Notebook: a nanobody against an ArsR family transcriptional regulator

Target, an ArsR family transcriptional regulator from Desulfurococcaceae (possibly one domain of it): MVEDLLKSTEGLENVMADVLRVLYVCMGSLWLSELISEYRVFVEALGGVPASEDDVRRAIDKLSEMGLVSVREGIRATMSQEGEKTYLVSLKLSSQQLSLLRNDLKISKYRDLWRYYLKTT
Binder, the starting nanobody: QVQLVESGGGLVQAGGSLRLSCAASGIIIRRYFMAWYRQDPGKQRALVARIISARVIEYDDSVKGRFTISRDNAKNTVHLQMNSLKPEDTAVYYCNAFSLRRRTTYWGQGTQVTVSS

The two are predicted to dock like this:
């Protein structure tokens, strides 16, 4: 249940919730390496300590099992002509579930930090 | 090479005060979110105080009114003034620097604070 995940404050459920929040903030999809990087920044910006990369991967797998994200293999553009094989992680939430994220307090605070930062530069 | 070096920890009786200092080199602290975290044995580090800008400062509820974070940009140093100390304040305290724009994080080695009853 997305509502219950968004109420969590610790454990794998909190990591799962923060992954959903990061995907939402980043327009619904991220390549796996970028999702991990954006997750770390999100948690650190809010004053927390990010979970390990392995725990983030476990959280993504659980979200996929629950049908809340999709994970699709693809080729990400790089400096090389061949690109990089990796995974695209995308939100698969209903309108009702998305409305829960629209009102999320962590997302609101994260956006406020960026607004403040951009105004002072 | 970036270094954050904490000092000022030690043993103090309940009700006492300590002033922690974090001297930074290799970064300009004005461009970073500067923070103090604490770590209890077997637990993850938790935010105690954070200075985001001259006007935006955050405290954990348990330390509000007792602890004050400040920075000295000229000396590139961050301080945590810890007053009215309690045994529950006993922990290792870490200095932290985070940049949202640069996407970088640095930690000090930590300094022990022990508050005896």
């Amino acid at each position: 249940m997305v509502e219950d995940l968004l109420k969590s404050t610790e454990g794998l459920e909190n990591v799962m919730a923060d992954v959903l929040r990061v995907l939402y903030v980043c327009m619904g999809s991220l390549w796996l390496s970028e999702l991990i990087s954006e997750y770390r920044v999100f948690v650190e910006a809010l004053g927390g300590v990010p979970a390990s990369e392995d725990d983030v991967r476990r959280a993504i797998d659980k979200l996929s099992e629950m049908g809340l994200v999709s994970v699709r293999e693809g080729i990400r553009a790089t400096m090389s002509q061949e690109g990089e094989k990796t995974y695209l992680v995308s939100l698969k939430l209903s309108s009702q579930q998305l409305s829960l994220l629209r009102n999320d307090l962590k997302i609101s605070k994260y956006r406020d930090l960026w607004r403040y930062y951009l105004k002072t530069t | 090479q970036v270094q954050l070096v904490e000092s000022g920890g030690g043993l103090v009786q309940a009700g006492g005060s300590l002033r922690l200092s974090c001297a930074a080199s290799g970064i300009i602290i004005r461009r970073y979110f500067m923070a103090w975290y604490r770590q209890d044995p077997g637990k993850q580090r938790a935010l105690v105080a954070r200075i985001i800008s001259a006007r935006v400062i955050e405290y954990d509820d348990s330390v509000k009114g007792r602890f004050t974070i400040s920075r000295d940009n000229a000396k590139n140093t961050v301080h945590l003034q810890m007053n009215s100390l309690k045994p529950e304040d006993t922990a290792v305290y870490y200095c932290n620097a985070f940049s949202l724009r640069r996407r970088t994080t640095y930690w000090g080695q930590g300094t022990q604070v022990t508050v005896s009853s």

All structures and binding outcomes here are computed; none has been measured. Residues are numbered sequentially along each chain as shown, not by an antibody scheme.

The site on the target has three parts. One helix offers Ser37, Glu38, Val41, Glu44 and Ala45, and the loop after it offers Gly47, Gly48 and Val49. A second helix offers Lys109, Tyr110, Leu113, Trp114, Tyr116 and Tyr117. The surface therefore mixes acidic side chains with a broad aromatic patch.

In the starting model, three binder loops and one framework residue cover this site. In CDR3, binder Phe98 packs on target Glu44 and Ala45, Leu100 on Trp114, and Arg101 on Tyr117, to which it also hydrogen-bonds. Arg103 forms a salt bridge with Glu38, packs on Val41, and hydrogen-bonds through its own backbone to Arg40. Thr105 hydrogen-bonds to Glu44 and packs on it. In CDR2, Arg50 hydrogen-bonds to the backbone of Glu44 and Ala45, though it sits near the like-charged Lys109. Ile52, Ser53 and Val56 pack on Tyr116, Ser53 with a hydrogen bond as well, and Glu58 pairs with Lys109. Framework Tyr37 packs on Gly47 and hydrogen-bonds to its backbone. This is the first working design; each design below is compared with the working design of its moment.

Design 1 carries phenylalanine 98 to tryptophan and arginine 103 to tyrosine. Following these substitutions, the complex with the target is predicted to be far less stable, and the working design stays as it was. Phe98 had covered Glu44 and Ala45, and Arg103 had paired with Glu38; the new model gives no reliable placement for either replacement. A likely contributor is charge, since tyrosine cannot form a salt bridge with Glu38.

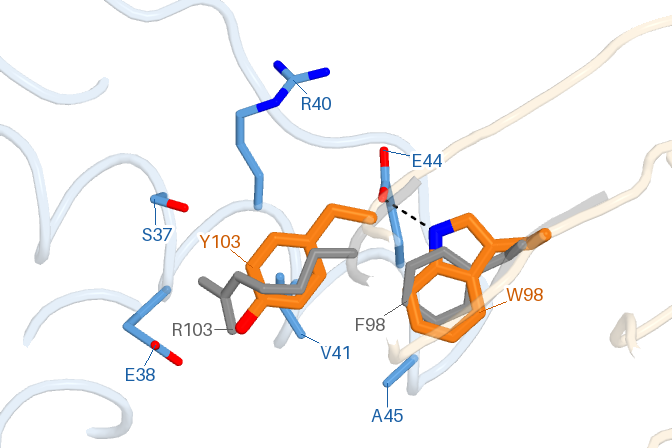
Phenylalanine 98 to tryptophan and arginine 103 to tyrosine, near target Glu38, Val41, Glu44 and Ala45, with the old side chains gray, the new ones orange and the target's residues blue. Only one of the repeated predictions is pictured each time, with dashes for its possible hydrogen bonds; the text follows the consensus of the predictions, so the two can differ.

Design 2 carries serine 53 to glycine, arginine 101 to phenylalanine and threonine 105 to isoleucine. The predicted outcome of the three for engagement of the target is a large loss, and none is kept. The originals had hydrogen-bonded to Tyr116, Tyr117 and Glu44 in turn, and no trustworthy pose replaces those contacts. The three new side chains share one trait: none can form a hydrogen bond. That may explain the loss, though not which position matters most.

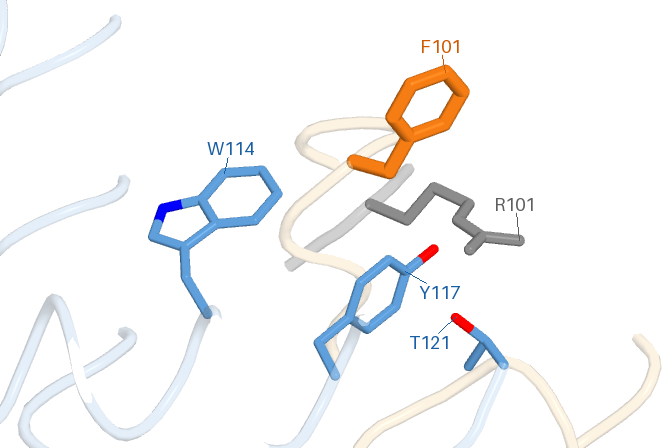
Arginine 101 to phenylalanine, near target Trp114, Tyr117 and Thr121.

Design 3 carries arginine 50 to histidine, phenylalanine 98 to isoleucine and arginine 103 to leucine. Placed in the working design, this trio is predicted to shift binding strongly in the unfavorable direction, so the working design is unchanged. Arg50 had reached the backbone of Glu44 and Ala45, Phe98 had packed on the same two residues, and Arg103 had held Glu38. The new binding mode is not settled enough to read contacts from. Leucine's lack of charge opposite Glu38 is one plausible cause among the three changes.

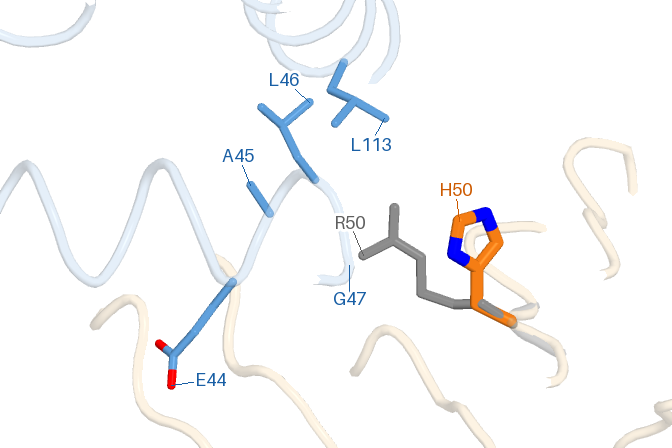
Arginine 50 to histidine, the variant laid onto the earlier design's pose, near target Glu44, Ala45, Leu46, Gly47 and Leu113.

Design 4 carries phenylalanine 98 to arginine and arginine 101 to methionine. For binding to the target, the pair is predicted to be very harmful, and it is set aside. Phe98 had packed on Glu44 and Ala45; arginine could in principle attract Glu44, but it gives up the nonpolar ring. Methionine can still pack, yet its side chain cannot replace the hydrogen bond that Arg101 made to Tyr117. Either loss could contribute, and the uncertain pose does not separate them.

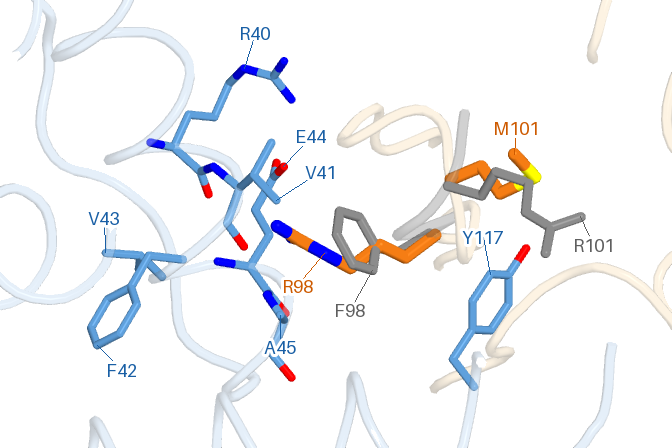
Phenylalanine 98 to arginine and arginine 101 to methionine, the variant laid onto the earlier design's pose, near target Glu44, Ala45 and Tyr117.

Design 5 carries arginine 30 to serine, valine 56 to lysine and leucine 100 to isoleucine. Following these substitutions, the complex is predicted to be less stable, by a plain margin rather than a large one, and the working design is retained. Residue 30, in CDR1, has no steady target contact before or after. Isoleucine 100 gains contacts, packing on Ala45, Tyr110, Trp114 and Tyr117 where leucine packed on Trp114 alone, and Ile52 now touches Leu113. Lysine 56, however, loses valine's packing on Tyr116. That lost nonpolar contact may outweigh the gains, but the contacts alone do not settle it.

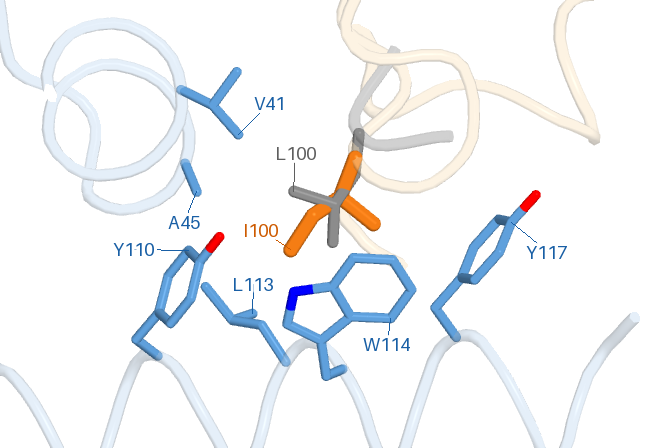
Leucine 100 to isoleucine, near target Val41, Ala45, Tyr110, Leu113, Trp114 and Tyr117.

Design 6 carries arginine 50 to asparagine, leucine 100 to tyrosine and arginine 103 to lysine. The outcome for engagement of the target is a large predicted loss, and the working design stands. The binder settles in a different pose. Asparagine 50 only grazes Trp114, tyrosine 100 moves to Glu44 and Ala45, and lysine 103 makes slight contact with Leu113 instead of pairing with Glu38. Lysine keeps the positive charge, so charge alone evidently does not preserve that salt bridge here. Asparagine, shorter and uncharged, may also be a poor stand-in for Arg50.

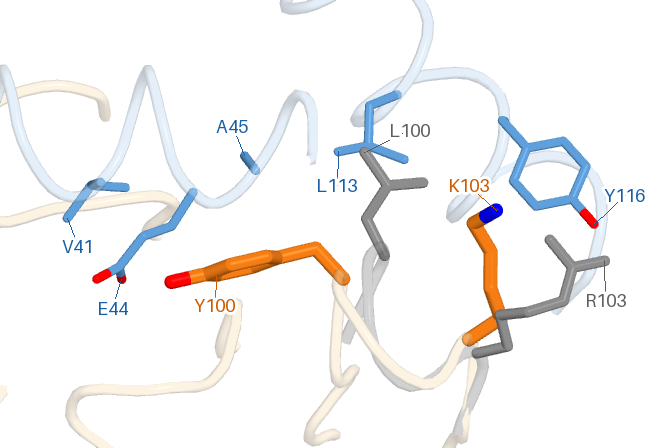
Leucine 100 to tyrosine and arginine 103 to lysine, the old binder laid onto the new pose, near target Glu44, Ala45, Leu113 and Tyr116.

Design 7 carries serine 53 to methionine, phenylalanine 98 to tyrosine and arginine 103 to lysine. Introduced into the working design, these changes are predicted to shift binding sharply for the worse, and they are not carried forward. The pose changes again. Methionine 53 packs on Val25, Cys26, Glu38 and Tyr110, far from serine's former partner Tyr116; tyrosine 98 packs on Tyr117 rather than Glu44 and Ala45; lysine 103 has no steady contact. Methionine is larger than serine and lacks its hydroxyl, which may favor the move, but the other two changes could do so as well.

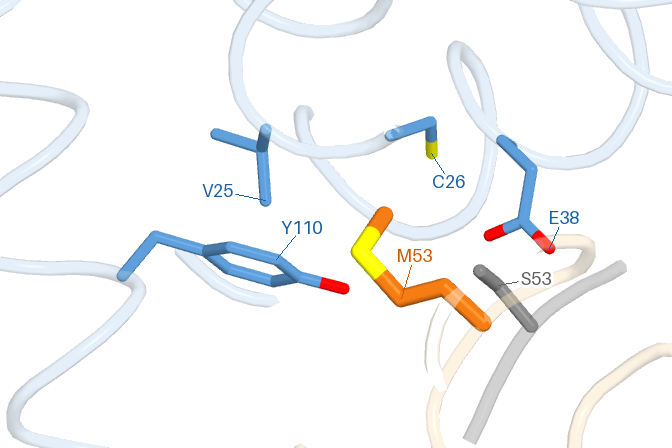
Serine 53 to methionine, the old binder laid onto the new pose, near target Val25, Cys26, Glu38 and Tyr110.

Design 8 carries arginine 50 to tyrosine and glutamate 58 to tryptophan. For binding to the target, both together are predicted to be very harmful, and the working design remains in place. Arg50 had hydrogen-bonded to the backbone of Glu44 and Ala45, and Glu58 had paired with Lys109. No dependable pose emerges with the two aromatic replacements. Tryptophan has no negative charge to offer Lys109, a reasonable partial explanation.

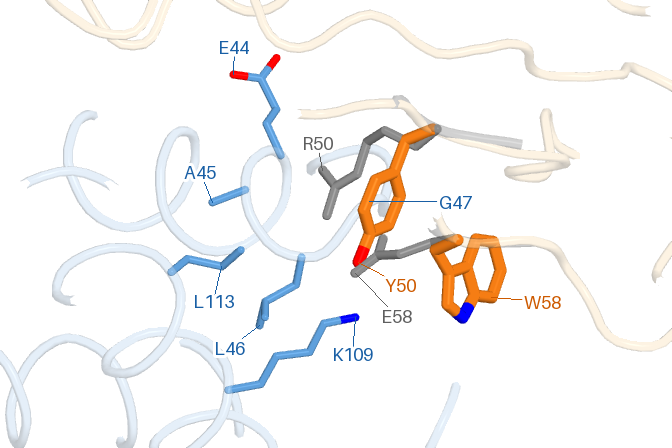
Arginine 50 to tyrosine and glutamate 58 to tryptophan, the variant laid onto the earlier design's pose, near target Glu44, Ala45, Gly47, Lys109 and Leu113.

Design 9 carries serine 53 to lysine and arginine 103 to tyrosine. With both in place, the complex is predicted to be far less stable, and neither is adopted. Ser53 had hydrogen-bonded to Tyr116 and Arg103 had paired with Glu38, but the placement of the new side chains is too uncertain to interpret. The pair adds a positive charge in CDR2 and removes one from CDR3; the absence of a charged partner for Glu38 is the simpler suspect.

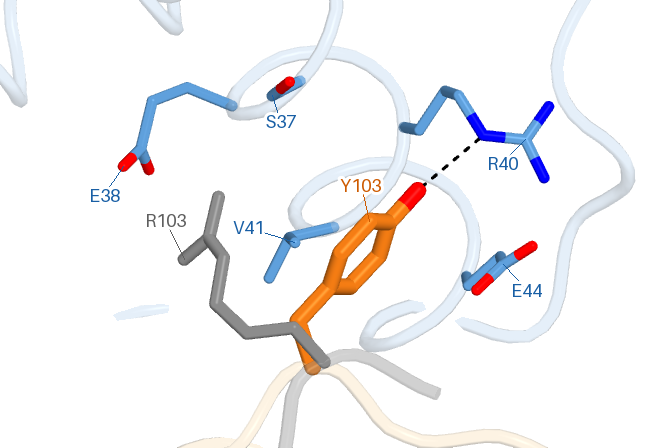
Arginine 103 to tyrosine, near target Ser37, Glu38, Arg40, Val41 and Glu44.

Design 10 carries phenylalanine 98 to alanine, leucine 100 to phenylalanine and arginine 101 to tyrosine. The predicted outcome for engagement of the target is a large loss, and the working design does not change. The three originals had packed on Glu44 and Ala45, on Trp114, and on Tyr117. The altered loop has no well-defined docking. Alanine is much smaller than phenylalanine and would cover less of the surface, which may matter, but three neighboring changes arrive together.

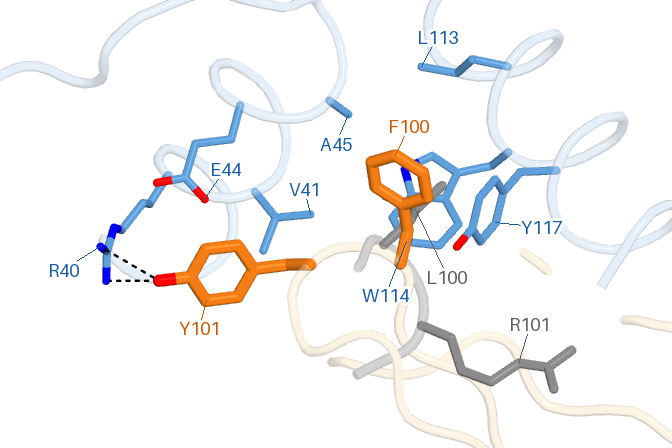
Leucine 100 to phenylalanine and arginine 101 to tyrosine, near target Ala45, Leu113, Trp114 and Tyr117.

Design 11 carries phenylalanine 33 to tryptophan, serine 99 to asparagine and leucine 100 to isoleucine. Placed in the working design, the three are predicted to shift binding favorably, by a plain margin, and all are carried forward. Phe33, in CDR1, had made only marginal contact with Ala45; tryptophan 33 packs on both Ala45 and Leu113. Asparagine 99 brushes Tyr117, where serine had no steady contact. Isoleucine 100 packs on Ala45, Trp114 and Tyr117. Arg101 gains packing on Trp114 but gives up its hydrogen bond to Tyr117. Tryptophan's larger nonpolar surface probably helps, though the gain belongs to the set.

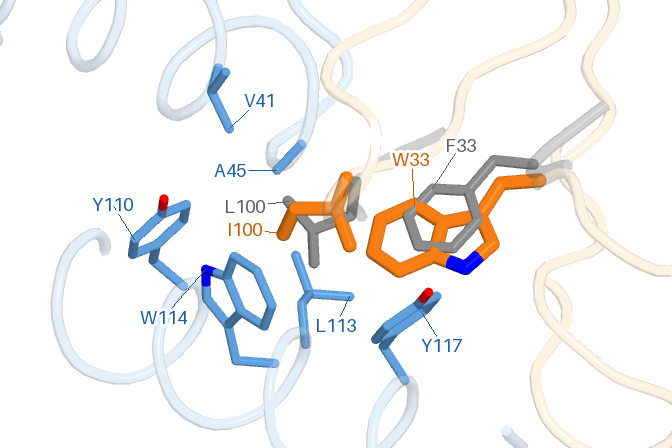
Phenylalanine 33 to tryptophan and leucine 100 to isoleucine, near target Ala45, Leu113, Trp114 and Tyr117.

Design 12 carries arginine 50 to histidine and isoleucine 100 back to leucine. For binding to the target, this pair is predicted to be very harmful, and the working design keeps Arg50 and Ile100. Isoleucine had packed on Ala45, Trp114 and Tyr117, and Arg50 had hydrogen-bonded to the backbone of Glu44 and Ala45. The model no longer commits to a binding mode. Leucine matches isoleucine in size and polarity, so histidine's shorter reach may be the greater problem, but the two are not tested apart.

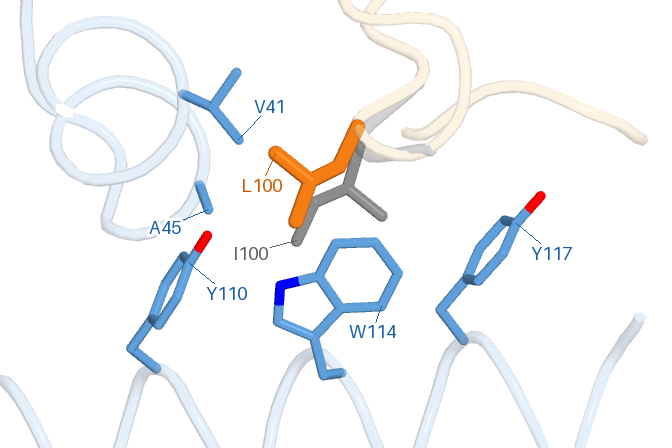
Isoleucine 100 to leucine, the variant laid onto the earlier design's pose, near target Val41, Ala45, Tyr110, Trp114 and Tyr117.

Design 13 carries asparagine 99 to glycine, arginine 103 to glutamine and threonine 105 to tyrosine. Following these substitutions, the complex is predicted to be far less stable, and the working design holds. Asparagine 99 had little contact to lose. Arg103 had paired with Glu38 and packed on Val41, while Thr105 had hydrogen-bonded to Glu44; neither replacement has a reliable position. Glutamine is polar but uncharged, so it cannot restore the salt bridge, a likely part of the loss.

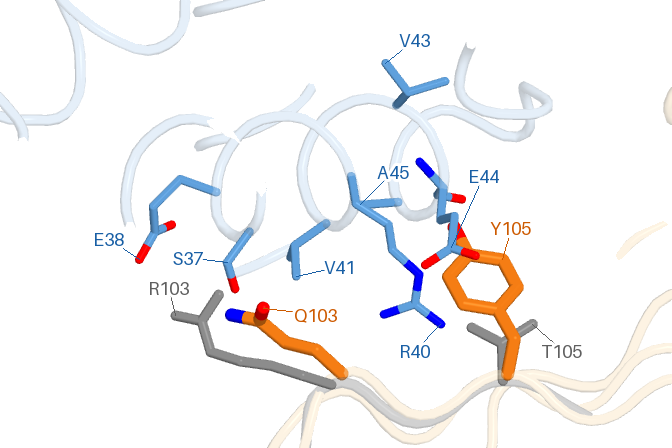
Arginine 103 to glutamine and threonine 105 to tyrosine, the variant laid onto the earlier design's pose, near target Ser37, Glu38, Val41 and Glu44.

Design 14 carries arginine 50 to leucine, phenylalanine 98 to glutamate and threonine 105 to asparagine. The predicted outcome for engagement of the target is a large loss, and the working design is left alone. All three original residues had met the Glu44 and Ala45 region, and none of the new contacts can be read with confidence. Glutamate 98 would bring a negative charge toward the acidic Glu44, and leucine 50 cannot form Arg50's hydrogen bonds. Both are plausible causes.

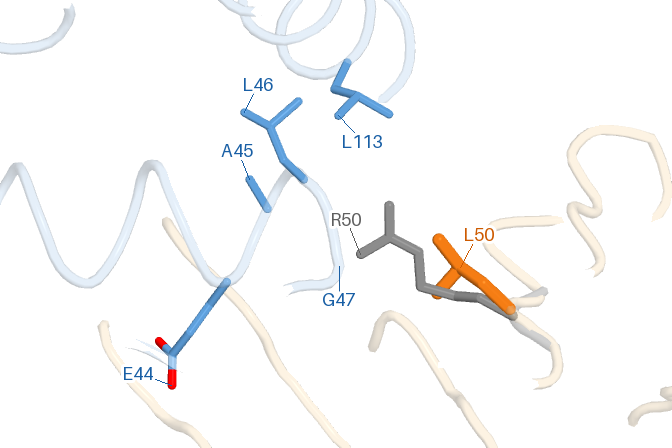
Arginine 50 to leucine, the variant laid onto the earlier design's pose, near target Glu44, Ala45, Leu46, Gly47 and Leu113.

Design 15 carries serine 53 to glycine, phenylalanine 98 to isoleucine and arginine 101 to proline. Put into the working design, they are predicted to shift binding strongly against the complex, and they are dropped. Ser53 now had only a faint contact, with Thr120, so there was little to lose there. Phe98 had packed on Glu44 and Ala45, and Arg101 on Trp114 and Tyr117. No firm pose follows. Proline is much shorter than arginine and may leave those aromatic residues less covered.

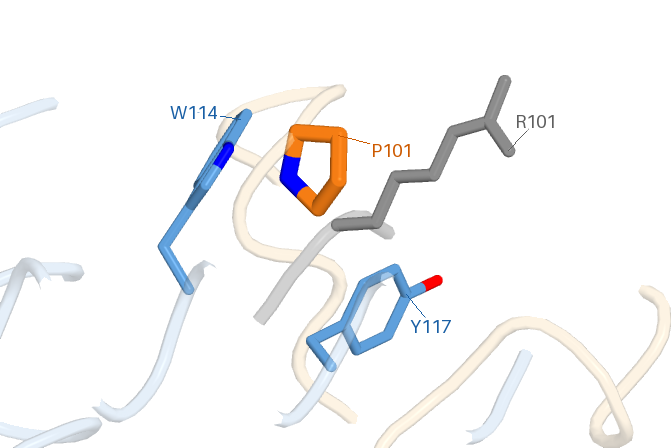
Arginine 101 to proline, near target Trp114 and Tyr117.

Design 16 carries arginine 30 to serine and valine 56 to lysine. For binding to the target, the two are predicted to be beneficial, by a plain margin, and both enter the working design. Residue 30 again has no steady contact. Lysine 56 packs on Tyr116, as valine did, while Ile52 packs on Tyr116 too and Ser53 both packs on it and hydrogen-bonds to it. Lysine's long carbon chain can plausibly lie against an aromatic ring, but the credit is shared with serine 30.

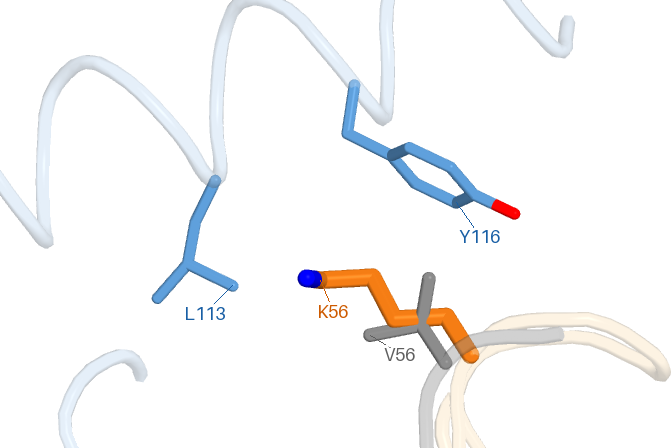
Valine 56 to lysine, near target Leu113 and Tyr116.

The overall best is design 16, predicted to bind far better than the starting nanobody: QVQLVESGGGLVQAGGSLRLSCAASGIIISRYWMAWYRQDPGKQRALVARIISARKIEYDDSVKGRFTISRDNAKNTVHLQMNSLKPEDTAVYYCNAFNIRRRTTYWGQGTQVTVSS

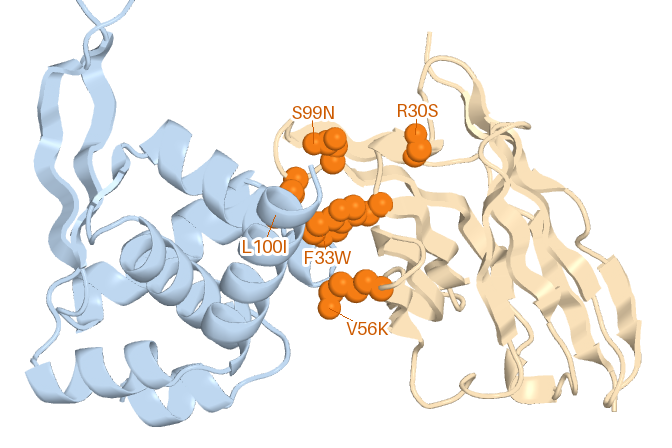
The whole final complex, with the target pale blue, the binder pale orange and the side chains that differ from the start shown as orange spheres.

One comparison is especially instructive. Design 5 and the final design differ only by tryptophan 33 and asparagine 99, yet the first is predicted to be worse than the start and the second far better. In that shared background, the pair appears to matter a great deal. Tryptophan 33 has the clearer contacts, so it is the likelier contributor, though the two are never separated.

What this target wants, as far as the predictions go, is a nonpolar core framed by well-placed polar contacts. At binder position 33, they favor a large aromatic that covers Ala45 and Leu113. At position 100, isoleucine sits well against Ala45, Trp114 and Tyr117, but its value depends on its surroundings: it appears in both a worse and a better design. Tyrosine and phenylalanine there come only with large losses, always alongside other changes.

At position 98, the predictions favor keeping phenylalanine against Glu44 and Ala45. Tryptophan, tyrosine, isoleucine, alanine, arginine and glutamate all appear in much weaker designs, though never alone. At 103, they favor arginine, which in the final model pairs with Glu38, hydrogen-bonds to Ser37 and packs on Val41. Uncharged replacements do badly, and so does lysine, again in combination. Arg50, with its hydrogen bond to the backbone of Ala45, and Thr105, with its hydrogen bond to Glu44, are also best left in place on this evidence.

Around Tyr116, the predictions favor a small hydroxyl side chain at 53, isoleucine at 52 and, in the final setting, lysine at 56. Arg101 is worth keeping for its packing on Trp114 and Tyr117, even without its original hydrogen bond. The things to avoid are removing the positive charge opposite Glu38, placing negative charge beside Glu44, and changing several of these anchor positions at once.